# Side-chain swaps in a minibinder against a bacterial DUF4262 domain-containing protein

Target, a bacterial DUF4262 domain-containing protein: MGHRANFVIIEDGEASAYVDGWAALGCTFAFAEGPRDAATGARGCEPTDELLPWAFAEAGYLIDHDQRVAIVFGVPDYDPQASDDGGWHAETWAAIEAGPEAFLRQIAPAWSGWTLWWDDRGTDAFADHLAERGITSIAAAPPTDRRSFERVRLDA

Starting minibinder: MTKEEKREQKKELLKELDELAEEIVKLGKKGEDPNGPLKEFLESLKELFENDDATDDDIIYAKILYNIVFQHYLEYLQIKRARNQ

Folding the sequences together gives this model.
Amino acid sequence: MGHRANFVIIEDGEASAYVDGWAALGCTFAFAEGPRDAATGARGCEPTDELLPWAFAEAGYLIDHDQRVAIVFGVPDYDPQASDDGGWHAETWAAIEAGPEAFLRQIAPAWSGWTLWWDDRGTDAFADHLAERGITSIAAAPPTDRRSFERVRLDA
Amino acid sequence: MTKEEKREQKKELLKELDELAEEIVKLGKKGEDPNGPLKEFLESLKELFENDDATDDDIIYAKILYNIVFQHYLEYLQIKRARNQ
Repeated sequence: MGHRANFVIIEDGEASAYVDGWAALGCTFAFAEGPRDAATGARGCEPTDELLPWAFAEAGYLIDHDQRVAIVFGVPDYDPQASDDGGWHAETWAAIEAGPEAFLRQIAPAWSGWTLWWDDRGTDAFADHLAERGITSIAAAPPTDRRSFERVRLDA
Repeated sequence: MTKEEKREQKKELLKELDELAEEIVKLGKKGEDPNGPLKEFLESLKELFENDDATDDDIIYAKILYNIVFQHYLEYLQIKRARNQ
């Protein structure tokens, strides 16, 4: 069991991929810092030449510096109103906005000039972007056959 | 590790997560760098997720703390950005 993350950084037509068994726990914090710092965070993980299958990556992001496009998944979608066990944290918990749109809106100031996507297809979305860019250096698993998915776009 | 030791570790991890989250919230509101306690929080969270004695309710509670920590990390970033102008 882990909290695995997969990352892809594209710059000057070249893509690099990274993986870590536990980086998904820090993924939202790293992505919130903006494209340069988020890319630095990803490069600190283990290099790889393949993407994790969708079922095995809990979070991750792709950053395309050439097109100023980023794709993130694994944002918390837990409803803060669904659980109330009291304590010091209760007032703060009650005020939290959750979900993909809230996440992108909250981090947008660090990503000025970028198109941000949250895409629940996870690493399948990364594979589609790589294919659209004509990049074949990173291998992908066959796409997951899912009947529905959500994606959210924000022009920051 | 024995079953009893896993149960005691889980209890200590939940207490530590709670205390670290509260500290990170206080630092974030002041605009002070929470990186040290945040690193400890994330390591303790990893250990909780690796502990097979952790219940679904334990995991839900930890995820509540995670979301609170993230929100105050964003507050810290906003204050830090304003200071660098």

All structures and binding outcomes here are computed predictions, and none has been measured.

## 1. Ile64Met and Tyr66His

The Ile64Met/Tyr66His candidate outperforms the starting design in predicted binding and becomes the current lead. On binder helix 3, Met64 keeps target Trp93 and trades Tyr78 for Ala82 and His89. His66 retains the hydrogen bond to target Leu25's backbone but drops the one to Thr28. Binder Lys63 and Asn67 gain polar links to target Asp77, which may contribute, though neither swap can be credited alone.

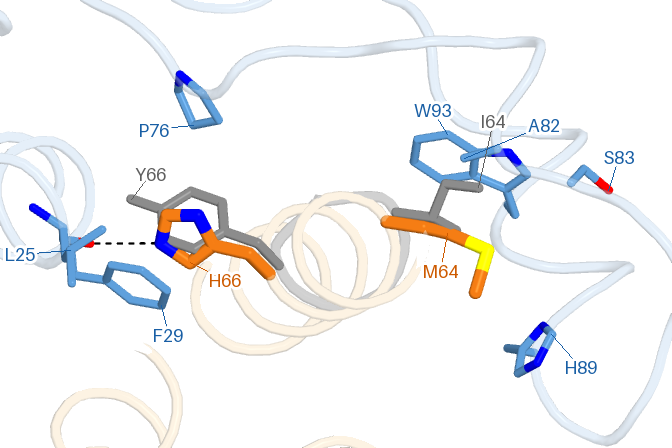
Ile64Met and Tyr66His, old side chains gray and new ones orange, with target residues including Leu25, Ala82, His89 and Trp93 in blue. Each close-up shows one of several predicted models, with close polar atoms joined by dashes; the text counts only contacts that most of the models share.

## 2. His72Ser and Arg81Lys

Predicted affinity after His72Ser and Arg81Lys stands far below that of the current lead. In the lead, binder His72 rests against target Thr92, and Arg81 against target Pro109. Shorter side chains may lose that reach, but the candidate has no reliable bound structure to inspect.

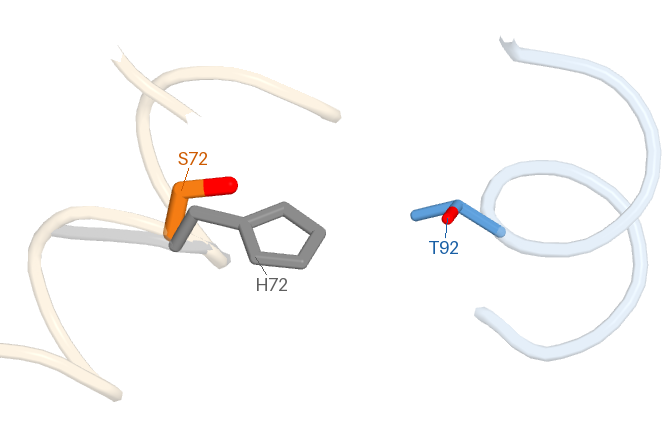
His72Ser beside target Thr92, overlaid on the lead's pose.

## 3. Asn35Arg

Asn35Arg is predicted to benefit binding and joins the current lead. On binder helix 2, Asn35 has no lasting target contact, while Arg35 just grazes target Glu33. Attraction between opposite charges is a plausible reason, though so faint a contact explains little.

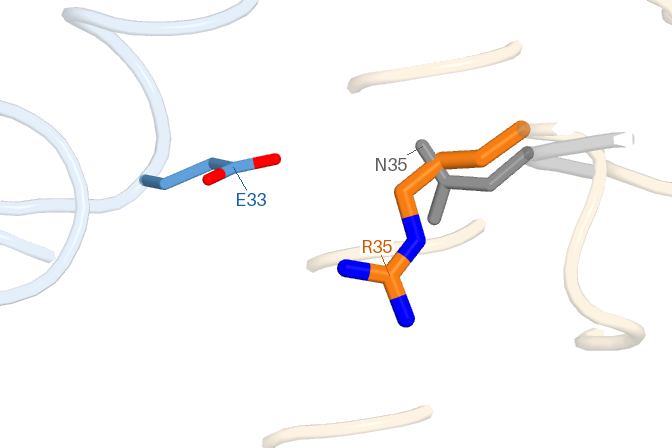
Asn35Arg with target Glu33.

## 4. Asn67Phe

Asn67Phe yields a looser predicted binder than the current lead. Binder Asn67 hydrogen-bonds to target Asp77's backbone and touches Trp93. Phenylalanine gives up both to spread over target Pro76, Asp77, Tyr78, Ala95 and Ile96, and binder Lys63 loses its salt bridge. The ring may be too bulky to leave its neighbors undisturbed.

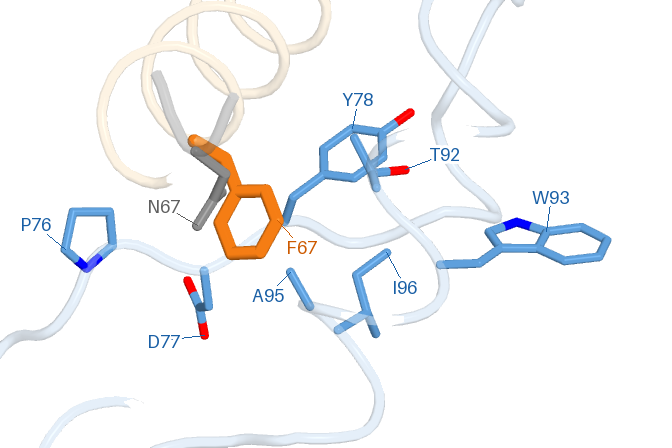
Asn67Phe among target Pro76, Asp77, Tyr78, Trp93 and Ile96.

## 5. Val69Tyr and Tyr73Arg

With Val69Tyr and Tyr73Arg, the modelled interaction loses much of the current lead's strength. Both original binder residues lie against target Phe29, and Tyr73 hydrogen-bonds to target Glu33. No dependable placement emerges, so crowding at position 69 and lost aromatic contact at 73 remain guesses.

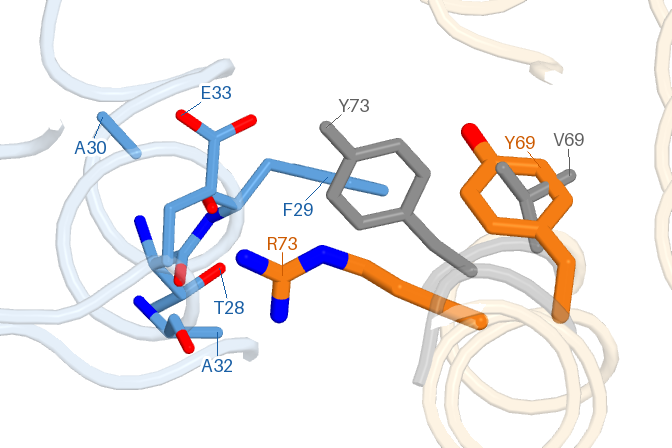
Val69Tyr and Tyr73Arg near target Phe29 and Glu33, overlaid on the lead's pose.

## 6. Glu22Asp and Leu42Ala

The prediction for Glu22Asp with Leu42Ala is a large setback. In the current lead, binder Glu22 meets target Trp88, and binder Leu42 meets target Leu25. Both swaps shorten side chains and may uncover these hydrophobic residues, although the candidate's position is unresolved.

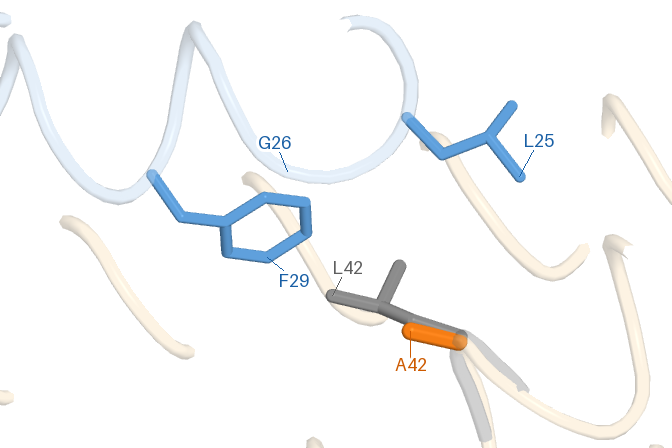
Leu42Ala near target Leu25, Gly26 and Phe29, overlaid on the lead's pose.

## 7. Phe49Tyr

The Phe49Tyr candidate parallels the current lead in predicted binding and is not kept. Either ring on binder helix 2 contacts target His3, Trp22 and Leu25, suggesting that the added hydroxyl is tolerated but offers little.

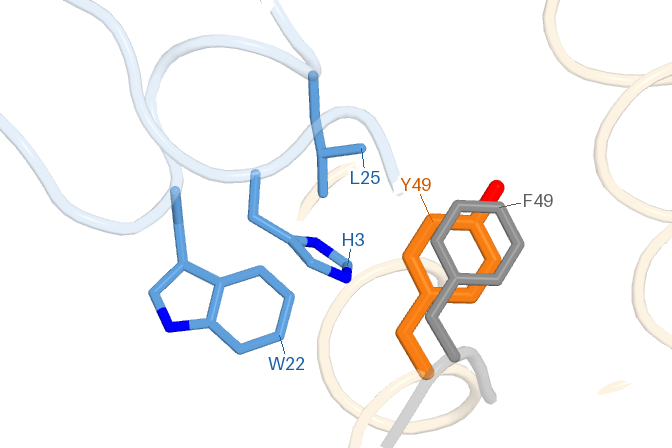
Phe49Tyr with target His3, Trp22 and Leu25.

## 8. Asn67Phe, Phe70Leu and Gln78Lys

Computed affinity after Asn67Phe, Phe70Leu and Gln78Lys falls far below the current lead's. The binder shifts, position 67 loses its bond to target Asp77, and Leu70 misses target Ala32. Binder position 78 has no steady partner either way. Asn67Phe is unfavorable alone and probably shares the blame.

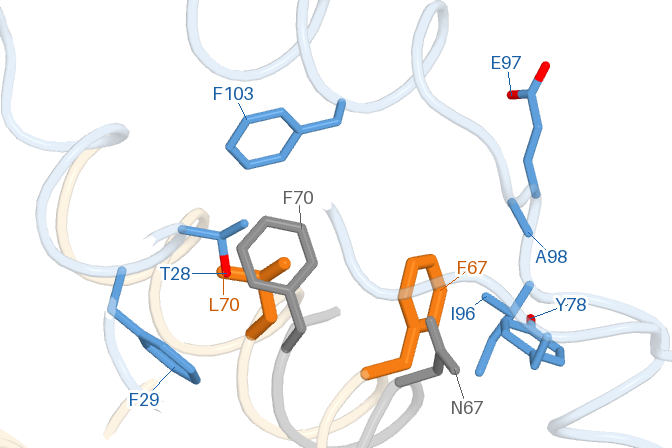
Asn67Phe and Phe70Leu with target Thr28, Phe29, Ile96, Ala98 and Phe103.

## 9. Glu22Met and Phe49Met

Together, Glu22Met and Phe49Met are expected to be detrimental relative to the current lead. Binder Met22 still meets target Trp88, while Met49 keeps target His3 and Leu25 but loses Trp22. A ring may span that patch better than a flexible chain, though the two effects cannot be separated.

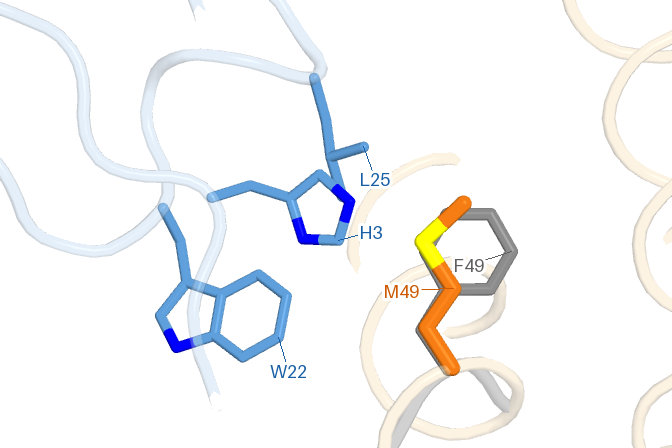
Phe49Met with target His3, Trp22 and Leu25.

## 10. Glu22Tyr, Asn67Tyr and Leu77Ile

Applying Glu22Tyr, Asn67Tyr and Leu77Ile yields a much looser predicted binder than the current lead. Binder Tyr22 stays on target Trp88, but Ile77 only skims target Ala32 and Glu33, where leucine sits closer. Binder Tyr67 exchanges the bond to target Asp77 for broader contact, again suggesting that a large ring suits this position poorly.

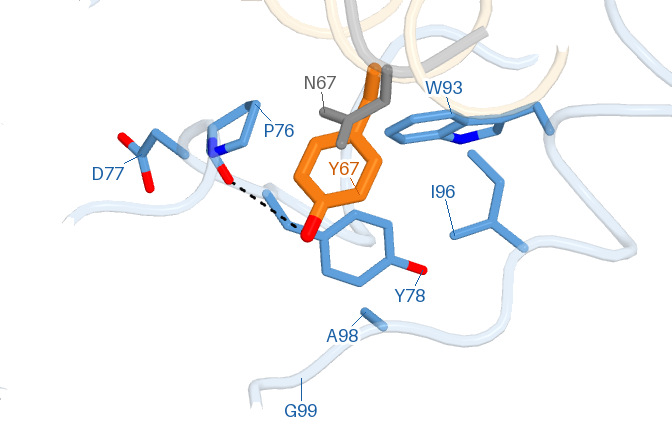
Asn67Tyr among target Pro76, Asp77, Tyr78, Trp93 and Ile96.

## 11. Ile68Leu

The Ile68Leu candidate's modelled interaction loses strength against the current lead. Both side chains touch target His89 and Thr92, but leucine meets Trp88 in place of Trp93. Binder Asp18 and Ile60 also lose packing contacts. Since the two residues are isomers, the position of the branch probably matters.

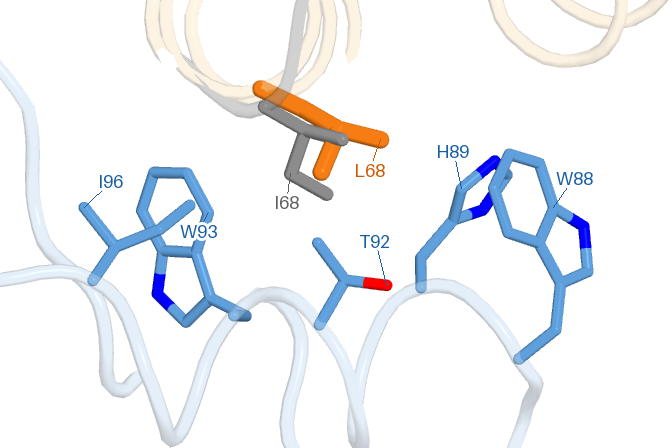
Ile68Leu with target Trp88, His89, Thr92 and Trp93.

## 12. Arg35Lys, Glu50Arg and Tyr73Ile

Arg35Lys, Glu50Arg and Tyr73Ile amount to a large predicted setback, with no trustworthy bound arrangement. In the current lead, binder Arg35 and Tyr73 approach target Glu33, and binder Glu50 lies against target Trp22. Isoleucine cannot supply Tyr73's hydrogen bond, which is one possible cause.

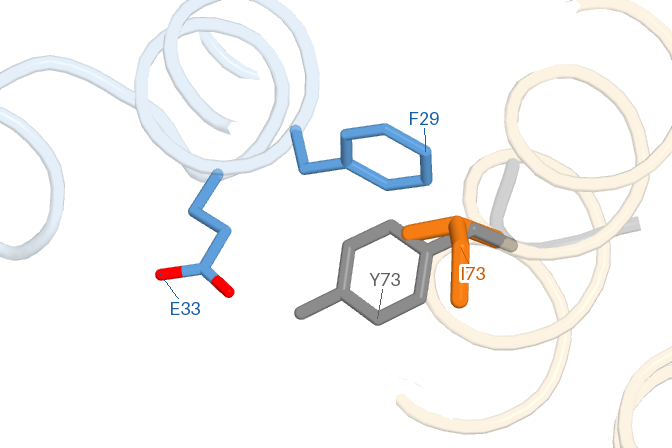
Tyr73Ile near target Phe29 and Glu33, overlaid on the lead's pose.

## 13. Leu38Phe

The Leu38Phe candidate greatly underperforms the current lead in predicted binding. Leu38, on binder helix 2, shares target Phe29 with several helix 3 side chains. A rigid ring may overfill this cluster, though no settled complex is available to show it.

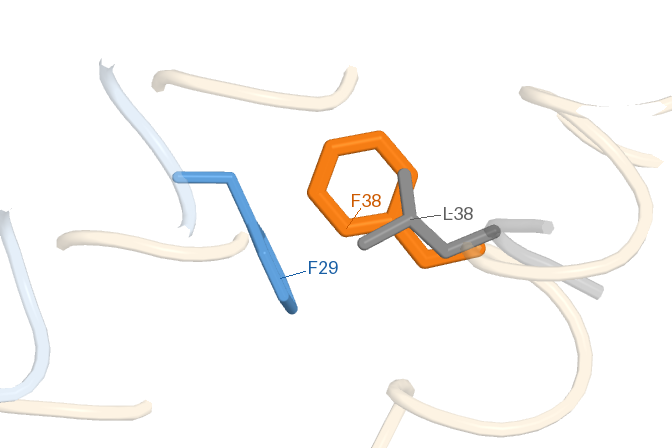
Leu38Phe beside target Phe29, overlaid on the lead's pose.

## 14. Asn67Gln

Predicted affinity after Asn67Gln stands level with the current lead, which keeps asparagine. Glutamine touches target Pro76, Tyr78 and Trp93, while the hydrogen bond and binder Lys63's salt bridge to target Asp77 both disappear. Those links therefore seem dispensable, leaving bulk or shape as the likelier problem with rings here.

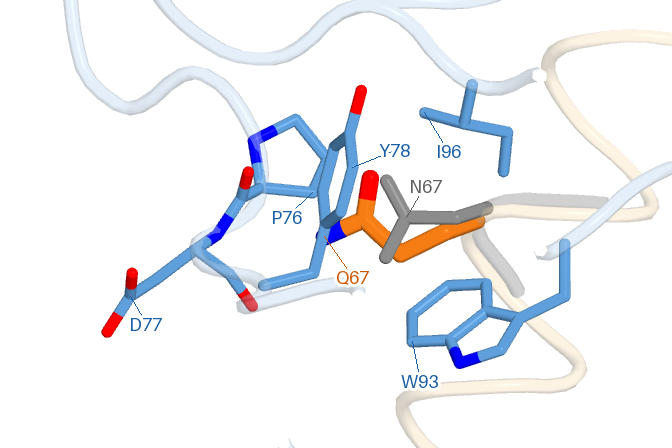
Asn67Gln among target Pro76, Asp77, Tyr78 and Trp93.

## 15. Leu45Asn, Lys46Glu and Phe70Leu

Leu45Asn, Lys46Glu and Phe70Leu together are predicted to be strongly detrimental, and the binder cannot be placed with confidence. In the current lead, binder Leu45 covers target Leu25, Lys46 lies along target Trp22, and Phe70 contacts target Phe29 and Phe103, among others. A polar residue at 45 or charge reversal at 46 could disrupt helix 2's fit.

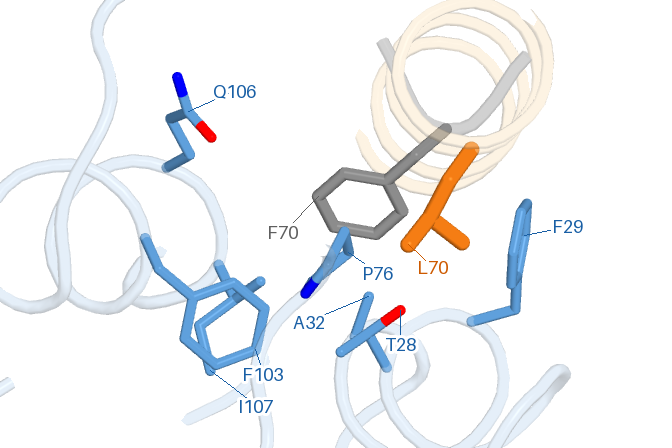
Phe70Leu near target Phe29, Ala32 and Phe103, overlaid on the lead's pose.

## 16. Lys39Ala, Phe49Tyr and Phe70Leu

Combining Lys39Ala, Phe49Tyr and Phe70Leu yields a tighter predicted binder, and all three enter the current lead. Binder position 39 has no steady target contact, and Tyr49 keeps phenylalanine's partners. Binder Leu70 releases target Ala32 but holds Thr28, Phe29, Pro76 and Phe103, while binder Leu74 gains target Phe103 and Ile107. The smaller residue at 70 may let Leu74 settle closer, but no candidate isolates that effect.

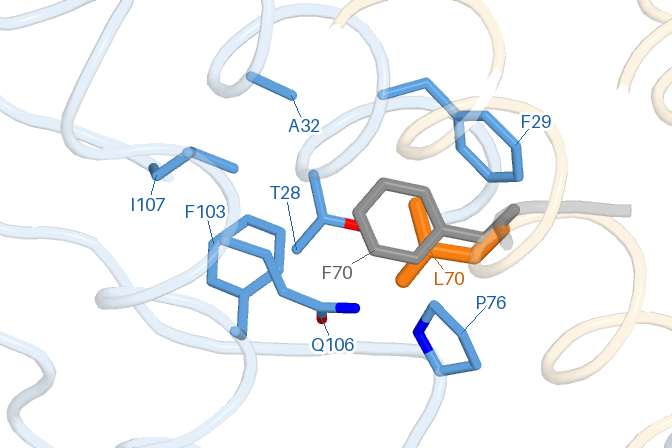
Phe70Leu with target Phe29, Ala32, Pro76, Phe103 and Ile107.

## 17. Tyr61Lys and Lys63Arg

With Tyr61Lys and Lys63Arg, the computed interaction weakens greatly against the current lead. Binder position 61 loses its hydrogen bond and ring contact with target His89. The binder shifts, and position 63, formerly brushing target Asp77, meets Glu58 and the like-charged Arg4. The lost anchor and the repulsion may both contribute.

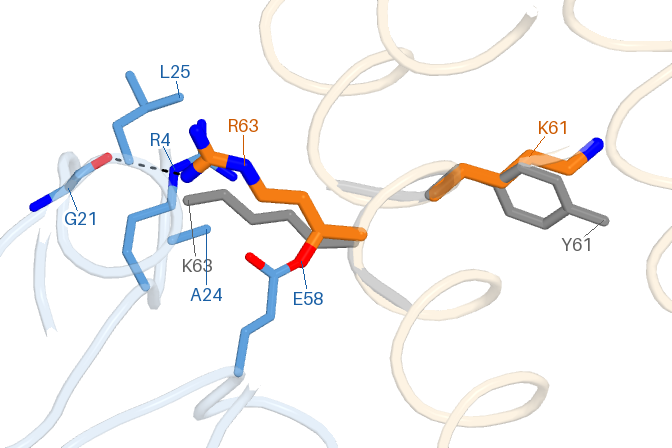
Tyr61Lys and Lys63Arg with target Arg4, Leu25 and Glu58, the earlier binder overlaid on the new pose.

## 18. Tyr49Asn, Leu74Trp and Arg81Val

The forecast for Tyr49Asn, Leu74Trp and Arg81Val is a large setback, with the binding geometry uncertain. Binder Asn49 lacks the ring that spans target His3, Trp22 and Leu25. Binder Trp74 may crowd target Phe103 and Ile107, and valine's side chain cannot replace Arg81's hydrogen bond to target Pro109's backbone. Any of these could matter.

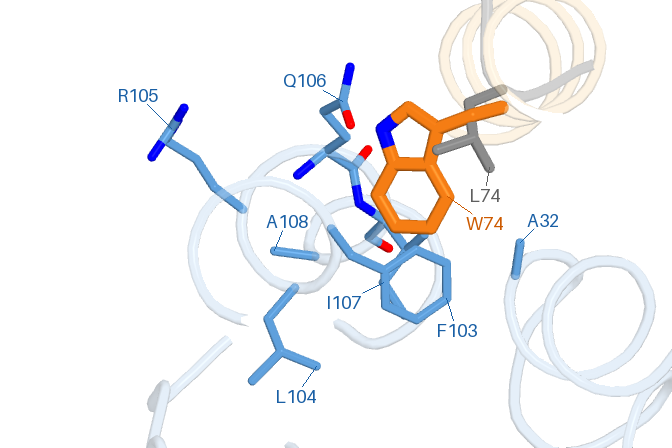
Leu74Trp near target Phe103, Gln106 and Ile107, overlaid on the lead's pose.

## The best design

Candidate 16 is best overall, with predicted binding far better than the start. It carries Asn35Arg, Lys39Ala, Phe49Tyr, Ile64Met, Tyr66His and Phe70Leu.

Final sequence: MTKEEKREQKKELLKELDELAEEIVKLGKKGEDPRGPLAEFLESLKELYENDDATDDDIIYAKMLHNIVLQHYLEYLQIKRARNQ

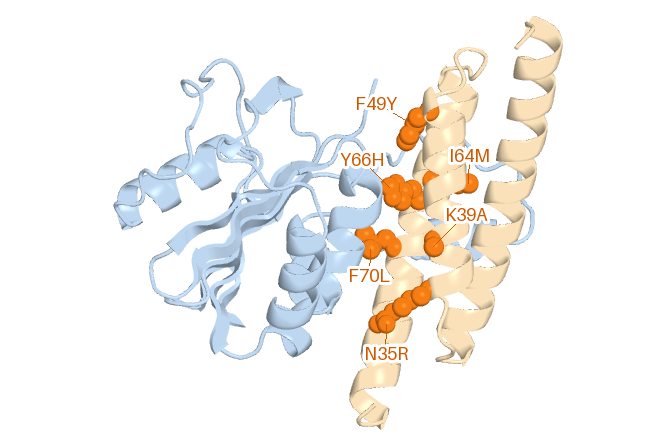
The final complex, target pale blue and binder pale orange, with side chains that differ from the start as orange spheres.

## What this target wants

The predictions favor a largely hydrophobic interface carried by binder helix 3, with helix 1 covering target Trp88 and helix 2 covering Trp22 and Leu25. Binder Leu38, Val69, Leu70 and Tyr73 surround target Phe29, Met64 and Ile68 meet target His89 and Trp93, and Leu74 reaches target Phe103.

On the binder, they favor an aromatic ring at 49, a modest amide at 67, isoleucine over leucine at 68, and arginine at 35, near target Glu33. Binder Tyr61, His66, Tyr73 and Arg81 supply hydrogen bonds, though their individual worth is untested.

The clearest things to avoid are phenylalanine at binder position 38 and large rings at 67. Shortening Leu42, making Leu45 polar or enlarging Val69 or Leu74 also looks unfavorable, but that evidence comes only from combined swaps.